# Designing a nanobody against a Bdellovibrionales (2Fe-2S)-binding protein

The target is a (2Fe-2S)-binding protein from a Bdellovibrionales bacterium: MFSKRPSAKTTASITFLPGGKVVEIKGFSTVLDVALGNKIDLSHSCDGMGSCTTCRVVVEEAPDGQPPRTEVEMERAEERGYSEHERLACQLEPRQGMVIRIPQGR

The starting nanobody, numbered sequentially rather than by an antibody scheme: QVQLVESGGGLVQAGGSLRLSCAASGFTISNYNSHWYRQAPGKEREWVAAILVPRDSTHYADSVKGRFTISRDNAKNTVYLQMNSLKPEDTAVYYCNVQDVSGGLTTESYWGQGTQVTVSA

A model of the two together, with the target as the first chain:
């Protein structure tokens, strides 16, 4: 009997909505970079520096919790009145099992 | 081969209900993330709802949350969209879309042909 088995369940991944694409997060520092590296359409106008809010996403699920906001993200969130689940993808570290919704109609 | 066939569309009065079906053949739908999209004339295709394996968590666009319910019947290899409290703004062709995640990451995606839903005022 094998003591190991290959399993996609050990691959750290996140899911984007809409689209439902489940993608690997290894090698990416932010949810924005994961999206761009996988050709997922996510607006970004400030080179990922957090000076704008065009990369806003909604964290629908985070089984291992969400990382805290960065200082620049906290400023944008306060200015815009974001809920606790609204994050800037350029400031958000990806974690296993996150479900990230990209808002429609912007 | 792989097929998705939507059904259940039709004409309904505002405030009414419809249940759409997306029957899969050639693959086991419970291994797939399943979605409903819709497209009204002259507009871009818009995501409506998702049911995500393996936990079967459900997610909805803000415009339909509380009115629409996505579900799956594994014995019938079918995904459903229950649409309640329908509004004229829900008028569209509804498409199902599935994404193969059996390997843990998305590798393949398939679309159905669509079913028309028309909601009259």
């Amino acid at each position: 009997m094998f003591s190991k088995r290959p399993s996609a369940k050990t691959t750290a991944s996140i899911t984007f909505l809409p689209g439902g694409k489940v993608v690997e997060i290894k090698g990416f520092s932010t949810v924005l970079d994961v999206a761009l590296g996988n050709k997922i359409d996510l607006s970004h106008s400030c080179d990922g520096m957090g000076s704008c809010t065009t990369c806003r996403v909604v964290v629908e699920e985070a089984p291992d919790g969400q990382p805290p906001r960065t200082e620049v993200e906290m400023e944008r969130a306060e200015e815009r009145g974001y809920s606790e689940h609204e994050r800037l993808a350029c400031q958000l570290e990806p974690r296993q099992g996150m479900v990230i919704r990209i808002p429609q109609g912007r | 081969q792989v097929q998705l066939v939507e059904s259940g569309g039709g004409l309904v009065q505002a405030g009414g209900s419809l249940r759409l079906s997306c029957a899969a053949s050639g693959f086991t739908i419970s291994n797939y993330n399943s979605h409903w999209y819709r497209q009204a004339p002259g507009k871009e295709r818009e995501w409506v709802a998702a049911i995500l394996v393996p936990r079967d968590s459900t997610h909805y666009a803000d415009s339909v949350k509380g009115r629409f319910t996505i579900s799956r019947d594994n014995a019938k290899n079918t995904v459903y969209l229950q649409m309640n409290s329908l509004k004229p703004e829900d008028t569209a062709v509804y498409y199902c879309n599935v994404q193969d995640v059996s390997g843990g990451l998305t590798t393949e995606s398939y679309w159905g042909q669509g079913t028309q839903v028309t909601v009259s005022a």

Every structure and binding outcome here comes from computation, not experiment.

## CDR3 and its neighboring loops

Problem: What does L105→S + S109→N do in the binder's CDR3?

Solution: Computed binding goes down sharply, so the starting sequence remains the working design. L105 lies against target T11, V22, V23 and E24, while S109 has no stable contact. Serine offers less nonpolar surface, but the variant cannot be placed reliably, leaving the cause uncertain.

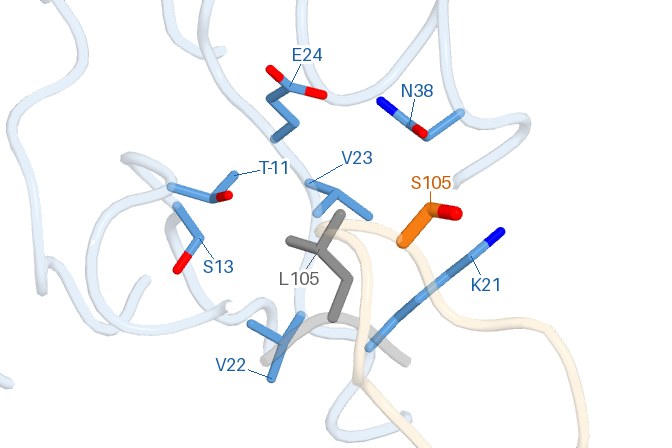
L105→S overlaid on the earlier pose near target T11 and V22–E24, with the old side chain gray, the new one orange and target residues blue. These views use one predicted model apiece and draw its polar contacts as dashes; only those that persist from model to model count as bonds in the text.

Problem: How does the binder fare with N33→Y + S57→P + G104→A?

Solution: It ranks far lower, with no dependable pose. N33 in CDR1 and G104 in CDR3 only graze the target, whereas S57 in CDR2 hydrogen-bonds to target E61. Proline cannot donate that bond and constrains the backbone, making it a plausible culprit.

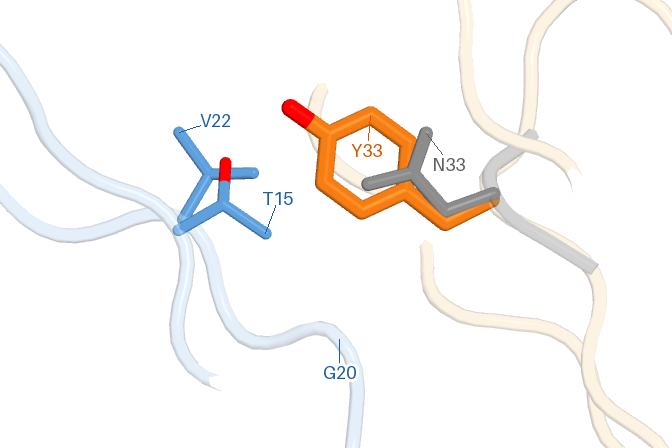
N33→Y overlaid on the earlier pose beside target T15, G20 and V22.

Problem: What follows from L52→I + L105→H + T106→S in the binder?

Solution: The combination is predicted to be strongly deleterious. L52 in CDR2 rests on target V99. T106 in CDR3 lies against target K21 and V22 and hydrogen-bonds to the V22 backbone. With L105 also replaced, three packing residues change together, and no clear pose emerges to separate their effects.

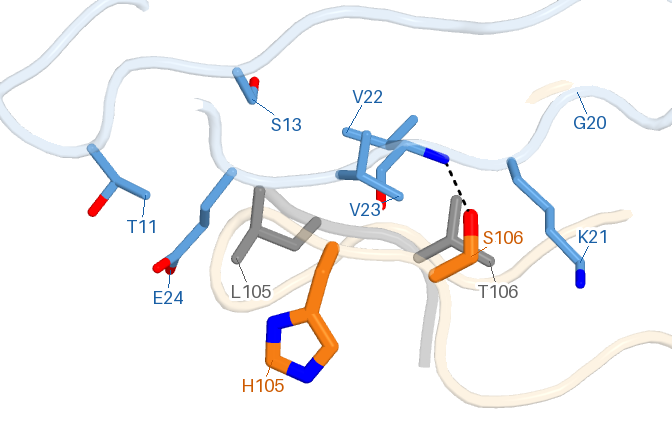
T106→S and L105→H near target K21–E24.

Problem: What is the effect of the binder substitutions N33→T + G103→V?

Solution: Computed binding falls steeply, and the placement becomes uncertain. N33 only brushes target G20 and V22, and G103 brushes target A8, so the contacts do not explain it. Both replacements branch close to the backbone and might alter loop shape.

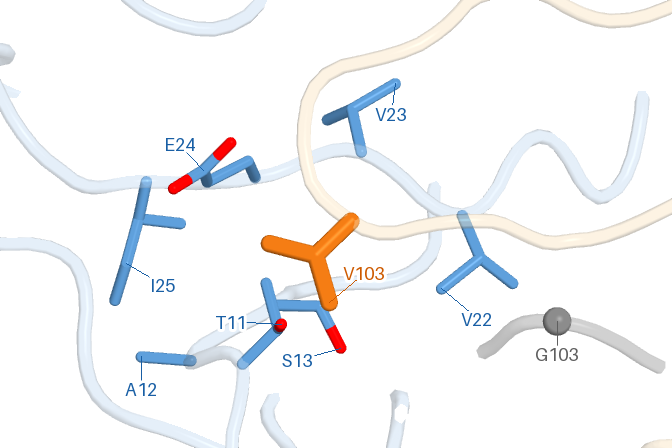
G103→V overlaid on the earlier pose near target T11–S13 and V22–I25.

Problem: How does T106→V + S109→N in the binder's CDR3 compare?

Solution: This variant ranks lower and lacks a reliable pose. Valine keeps threonine's shape beside target K21 and V22 but lacks its hydroxyl, which could matter near an exposed backbone. S109→N, although away from the contacts, may also contribute.

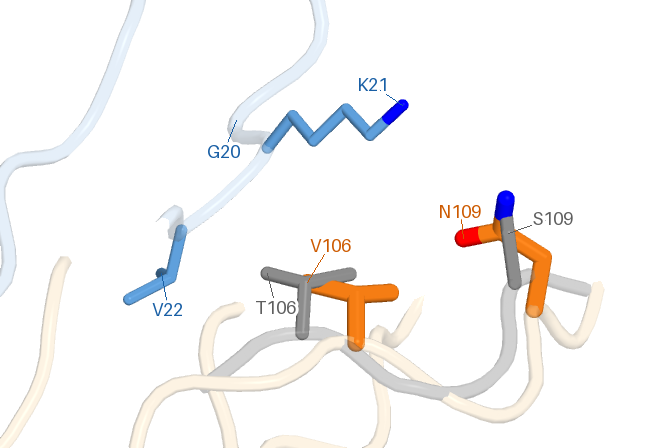
T106→V and S109→N with target G20, K21 and V22.

## CDR2 and CDR1

Problem: What happens with L52→D + H59→K in the binder's CDR2?

Solution: The pair is predicted to diminish binding greatly. H59 sits against target L17, E60 and E61 and hydrogen-bonds to E61. Lysine could suit those acids but loses the flat ring, while aspartate brings charge to a spot facing nonpolar target V99. Without a trustworthy pose, either could be responsible.

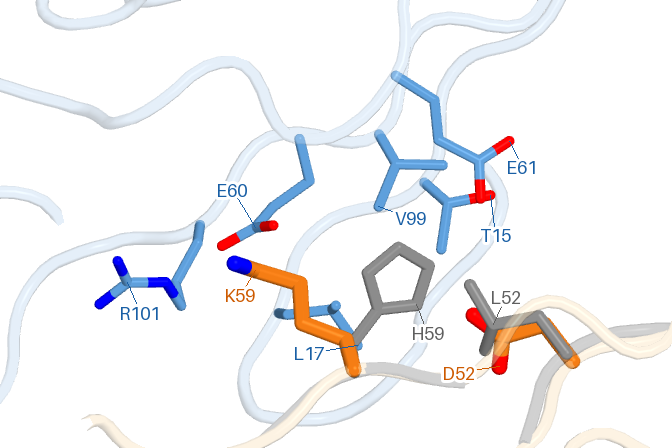
H59→K and L52→D overlaid on the earlier pose near target L17, E60, E61 and V99.

Problem: Where does N33→Y + R55→T leave the binder?

Solution: The pair is predicted to be neutral, and the working design is unchanged. Y33 spreads over target T15, G20 and V22, and binder H59 gains a hydrogen bond to target E60. However, R55's salt bridge to target E61 disappears, as does the backbone pairing of binder T106 with target V22. Gains and losses may cancel; tyrosine itself is evidently tolerable here.

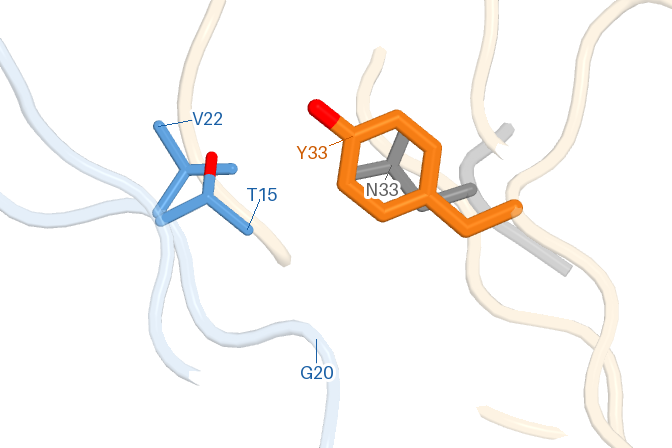
N33→Y beside target T15, G20 and V22.

## CDR3 and the contacts around target G19–E24

Problem: What comes of Q99→L + G103→L + L105→S in the binder?

Solution: Computed binding drops heavily, and no convincing pose is found. Binder Q99 lies on target G20 and hydrogen-bonds to the backbone of G19, which leucine's side chain cannot do. Added bulk at 103 and reduced bulk at 105 are other possible causes.

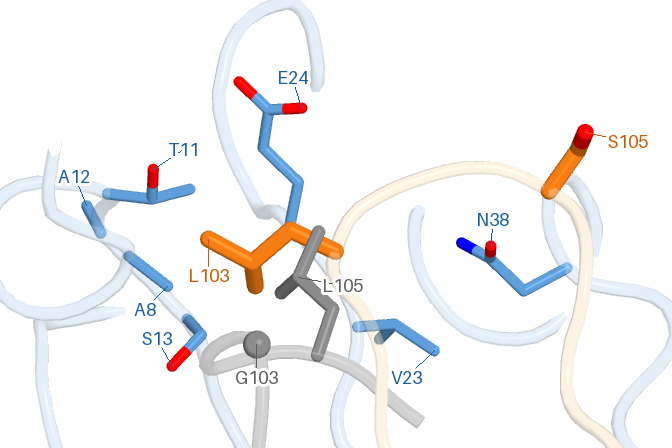
G103→L and L105→S overlaid on the earlier pose near target A8, T11, V23 and E24.

Problem: How does the binder respond to G103→P + G104→I + T106→Q?

Solution: It ranks lower. P103 now covers target V22, V23 and E24, but I104 only skims E24, and Q106 keeps none of threonine's contacts. Binder V101 loses target V22, and binder L105 loses V22 and V23. These losses seem to outweigh both the proline's packing and binder H59's new contacts with target E60 and V99.

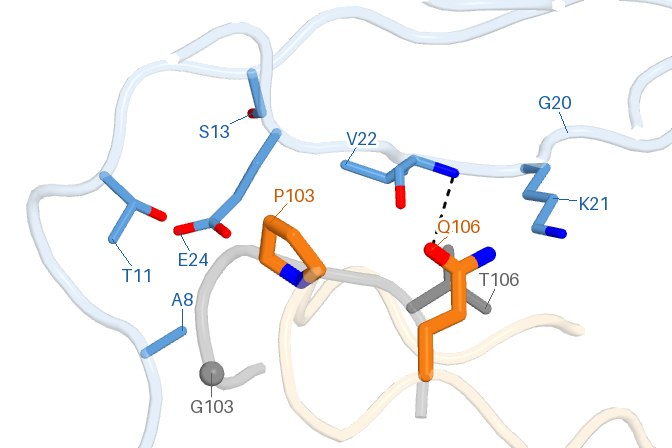
G103→P and T106→Q near target K21, V22 and E24, with the old binder overlaid on the new pose.

Problem: What does the binder pair L52→M + G104→Y do?

Solution: A large loss of binding is predicted, with no settled pose. Methionine could still offer target V99 a nonpolar partner. Tyrosine adds a large ring where glycine lightly touches target A8, S13 and V22, and may crowd the loop, though neither substitution is tested alone.

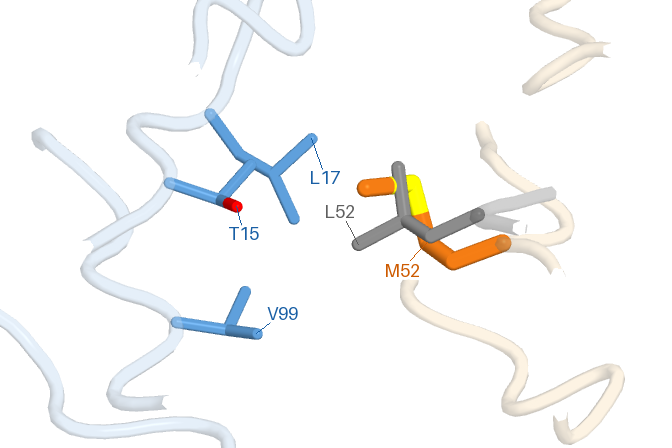
L52→M near target T15, L17 and V99.

Problem: How does S57→Y + L105→N affect the binder?

Solution: The variant ranks much lower and cannot be positioned with confidence. Tyrosine's hydroxyl reaches much farther than serine's, perhaps overshooting target E61. Asparagine also replaces a nonpolar contact with target V22 and V23, so both sides of the interface change at once.

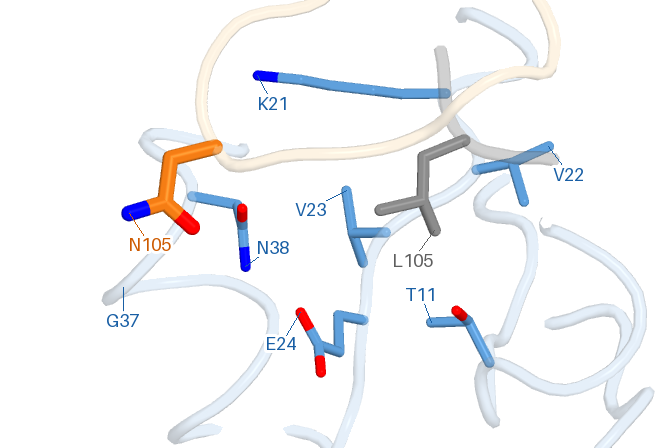
L105→N overlaid on the earlier pose near target T11 and K21–E24.

Problem: What is the result of L105→Y + T106→N in the binder?

Solution: These substitutions are predicted to be highly deleterious. The original pair follows target K21–E24 closely. A larger ring next to an amide may fit that strand poorly, but the modelled pose is too uncertain to show it.

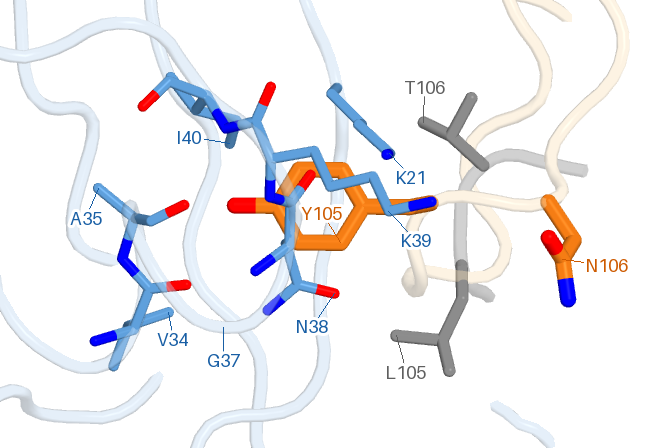
L105→Y and T106→N overlaid on the earlier pose near target K21, N38 and K39.

Problem: What about Q99→E + L105→G + T106→E in the binder?

Solution: Computed binding goes down substantially, with no credible placement. Glutamate at 99 lacks the amide donor that can bond to the target's G19 backbone. Glycine removes leucine's packing surface, and E106, though it could in principle pair with target K21, brings more charge near V22.

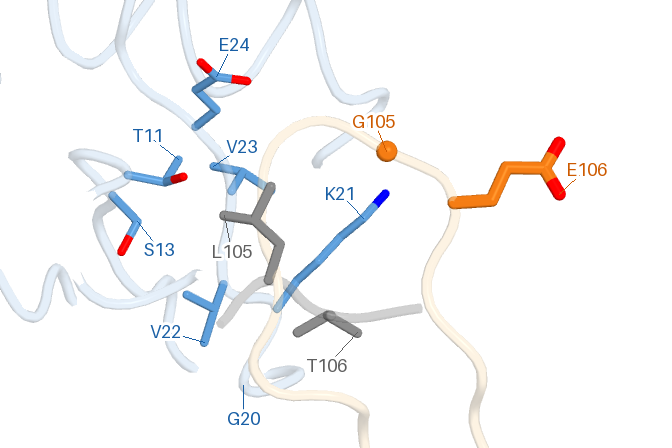
L105→G and T106→E overlaid on the earlier pose near target K21–E24.

Problem: How does the binder rank with L52→T + T106→I?

Solution: It ranks far lower, and its pose is unresolved. Threonine offers target V99 less nonpolar surface, while isoleucine removes the hydroxyl beside target V22. Losing that hydroxyl cannot explain every result at 106, since the serine variant keeps one and also ranks lower.

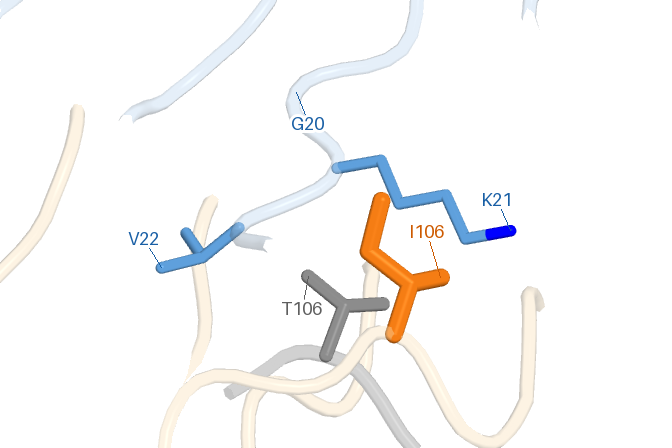
T106→I overlaid on the earlier pose beside target G20, K21 and V22.

Problem: What does H35→N + G104→P + L105→T do to the binder?

Solution: It is predicted to boost binding greatly and becomes the working design. In CDR1, H35 only grazes the target, but N35 sits against target G19 and hydrogen-bonds to its backbone, while binder Q99 gives up its own bond there. P104 packs against target E24 and may stiffen CDR3, and binder H59 gains a hydrogen bond to target E60. T105 has no stable contact, so leucine's packing is dispensable in this combination. No single substitution can be credited.

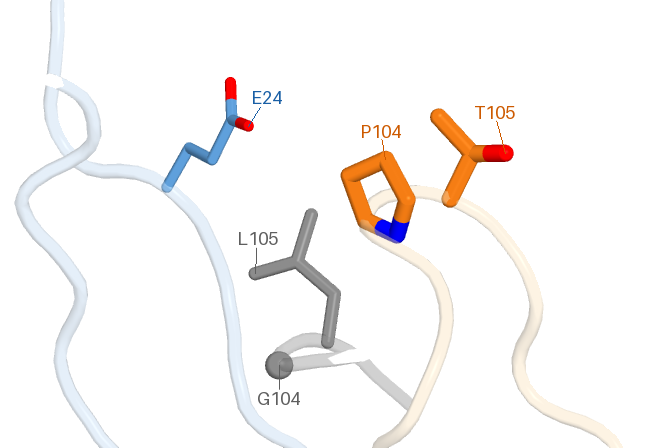
L105→T and G104→P near target E24, with the old binder overlaid on the new pose.

## CDR2 near target E61 and V99

Problem: What does S57→N + G103→D do to this working design?

Solution: Computed binding goes up, and both substitutions are carried forward. Binder N57 keeps the hydrogen bond to target E61 and adds packing against it. Binder H59 gains contact with target V99, while binder L52 loses target L17. Position 103 has no lasting contact before or after, so N57 is the likelier contributor, though it is not isolated.

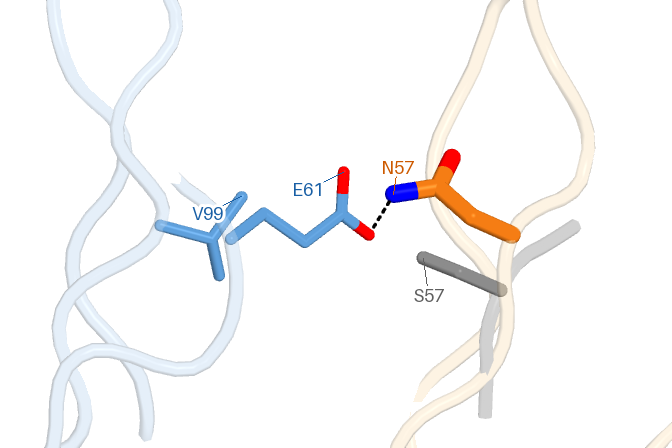
S57→N beside target E61 and V99.

Problem: What follows from N35→G + N57→D + D103→N in the binder?

Solution: The variant ranks far lower. G35 loses the contacts with target G19, and D57 puts a negative charge beside target E61. Binder R55's salt bridge to E61 and binder H59's hydrogen bond to target E60 also vanish. N103 stays clear of the target, so the other two changes probably dominate.

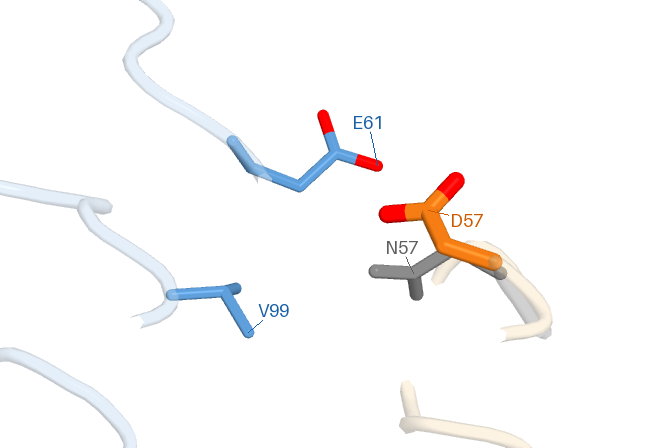
N57→D near target E61 and V99.

Problem: How does the binder fare with N57→D + T107→I?

Solution: This pair is predicted to diminish binding severely. D57 still lies against target E61, but like charges replace the hydrogen bond, and binder H59 again loses its bond to target E60. I107 gives up only a glancing contact with target K21. The feature shared with the previous variant suggests charge repulsion at 57.

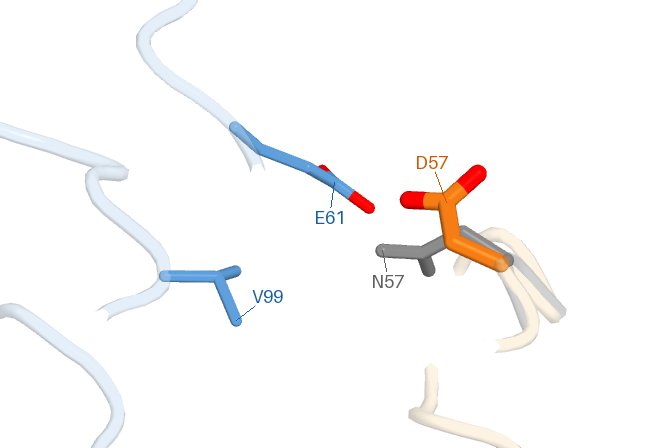
N57→D with target E61 and V99.

Problem: What is the effect of L52→I + T107→S on the binder?

Solution: Computed binding goes down, and the working design is kept. I52 no longer rests on target V99 and merely brushes T15, L17 and G20. Binder H59 loses its contacts with V99 and its hydrogen bond to target E60. S107 grazes target K21 as before, so isoleucine's different branching is the likelier cause.

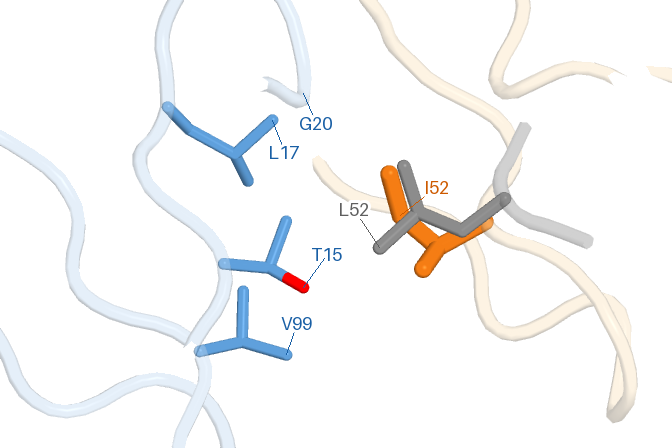
L52→I among target T15, L17, G20 and V99.

## The whole interface

The best design carries H35→N + S57→N + G103→D + G104→P + L105→T. It ranks far higher than the start, and its interface is predicted with confidence.

Its sequence is: QVQLVESGGGLVQAGGSLRLSCAASGFTISNYNSNWYRQAPGKEREWVAAILVPRDNTHYADSVKGRFTISRDNAKNTVYLQMNSLKPEDTAVYYCNVQDVSDPTTTESYWGQGTQVTVSA

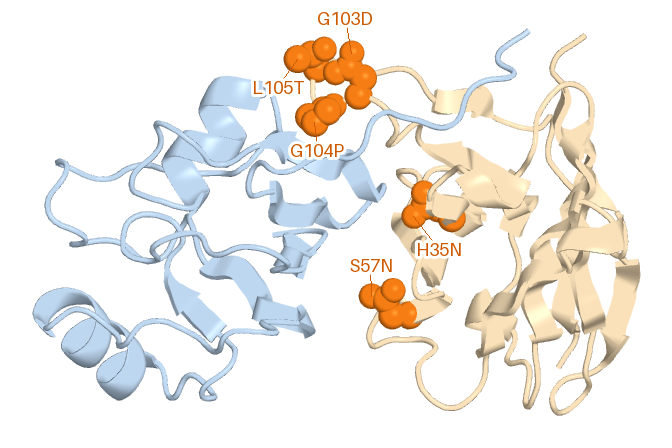
The final complex, with the target pale blue, the binder pale orange and side chains that differ from the start as orange spheres.

Around the target's P18–G20 turn, the predictions favor side chains that can hydrogen-bond to exposed backbone. Binder N35 and framework Y37 bond to target G19, and binder N33 to target G20. Framework W47 lays its ring against target L17, P18 and R101, and framework D62 forms a salt bridge with R101, although neither position is varied here.

At target E60 and E61, they favor neutral or positive hydrogen-bond donors: binder N57, H59 and R55, though the arginine can be lost alongside N33→Y. Next door, leucine at binder 52 is the favored partner for target V99.

Along target G20–E24, the favored CDR3 packs through binder Q99, V101 and P104 and needs no leucine at 105. Binder T106 is worth keeping because every variant replacing it ranks lower, although it is never changed alone and is not among the final model's main contacts.

The predictions argue most clearly against a negative charge at binder 57. Less directly, they discourage removing the amide at 35 or changing the shape of the leucine at 52.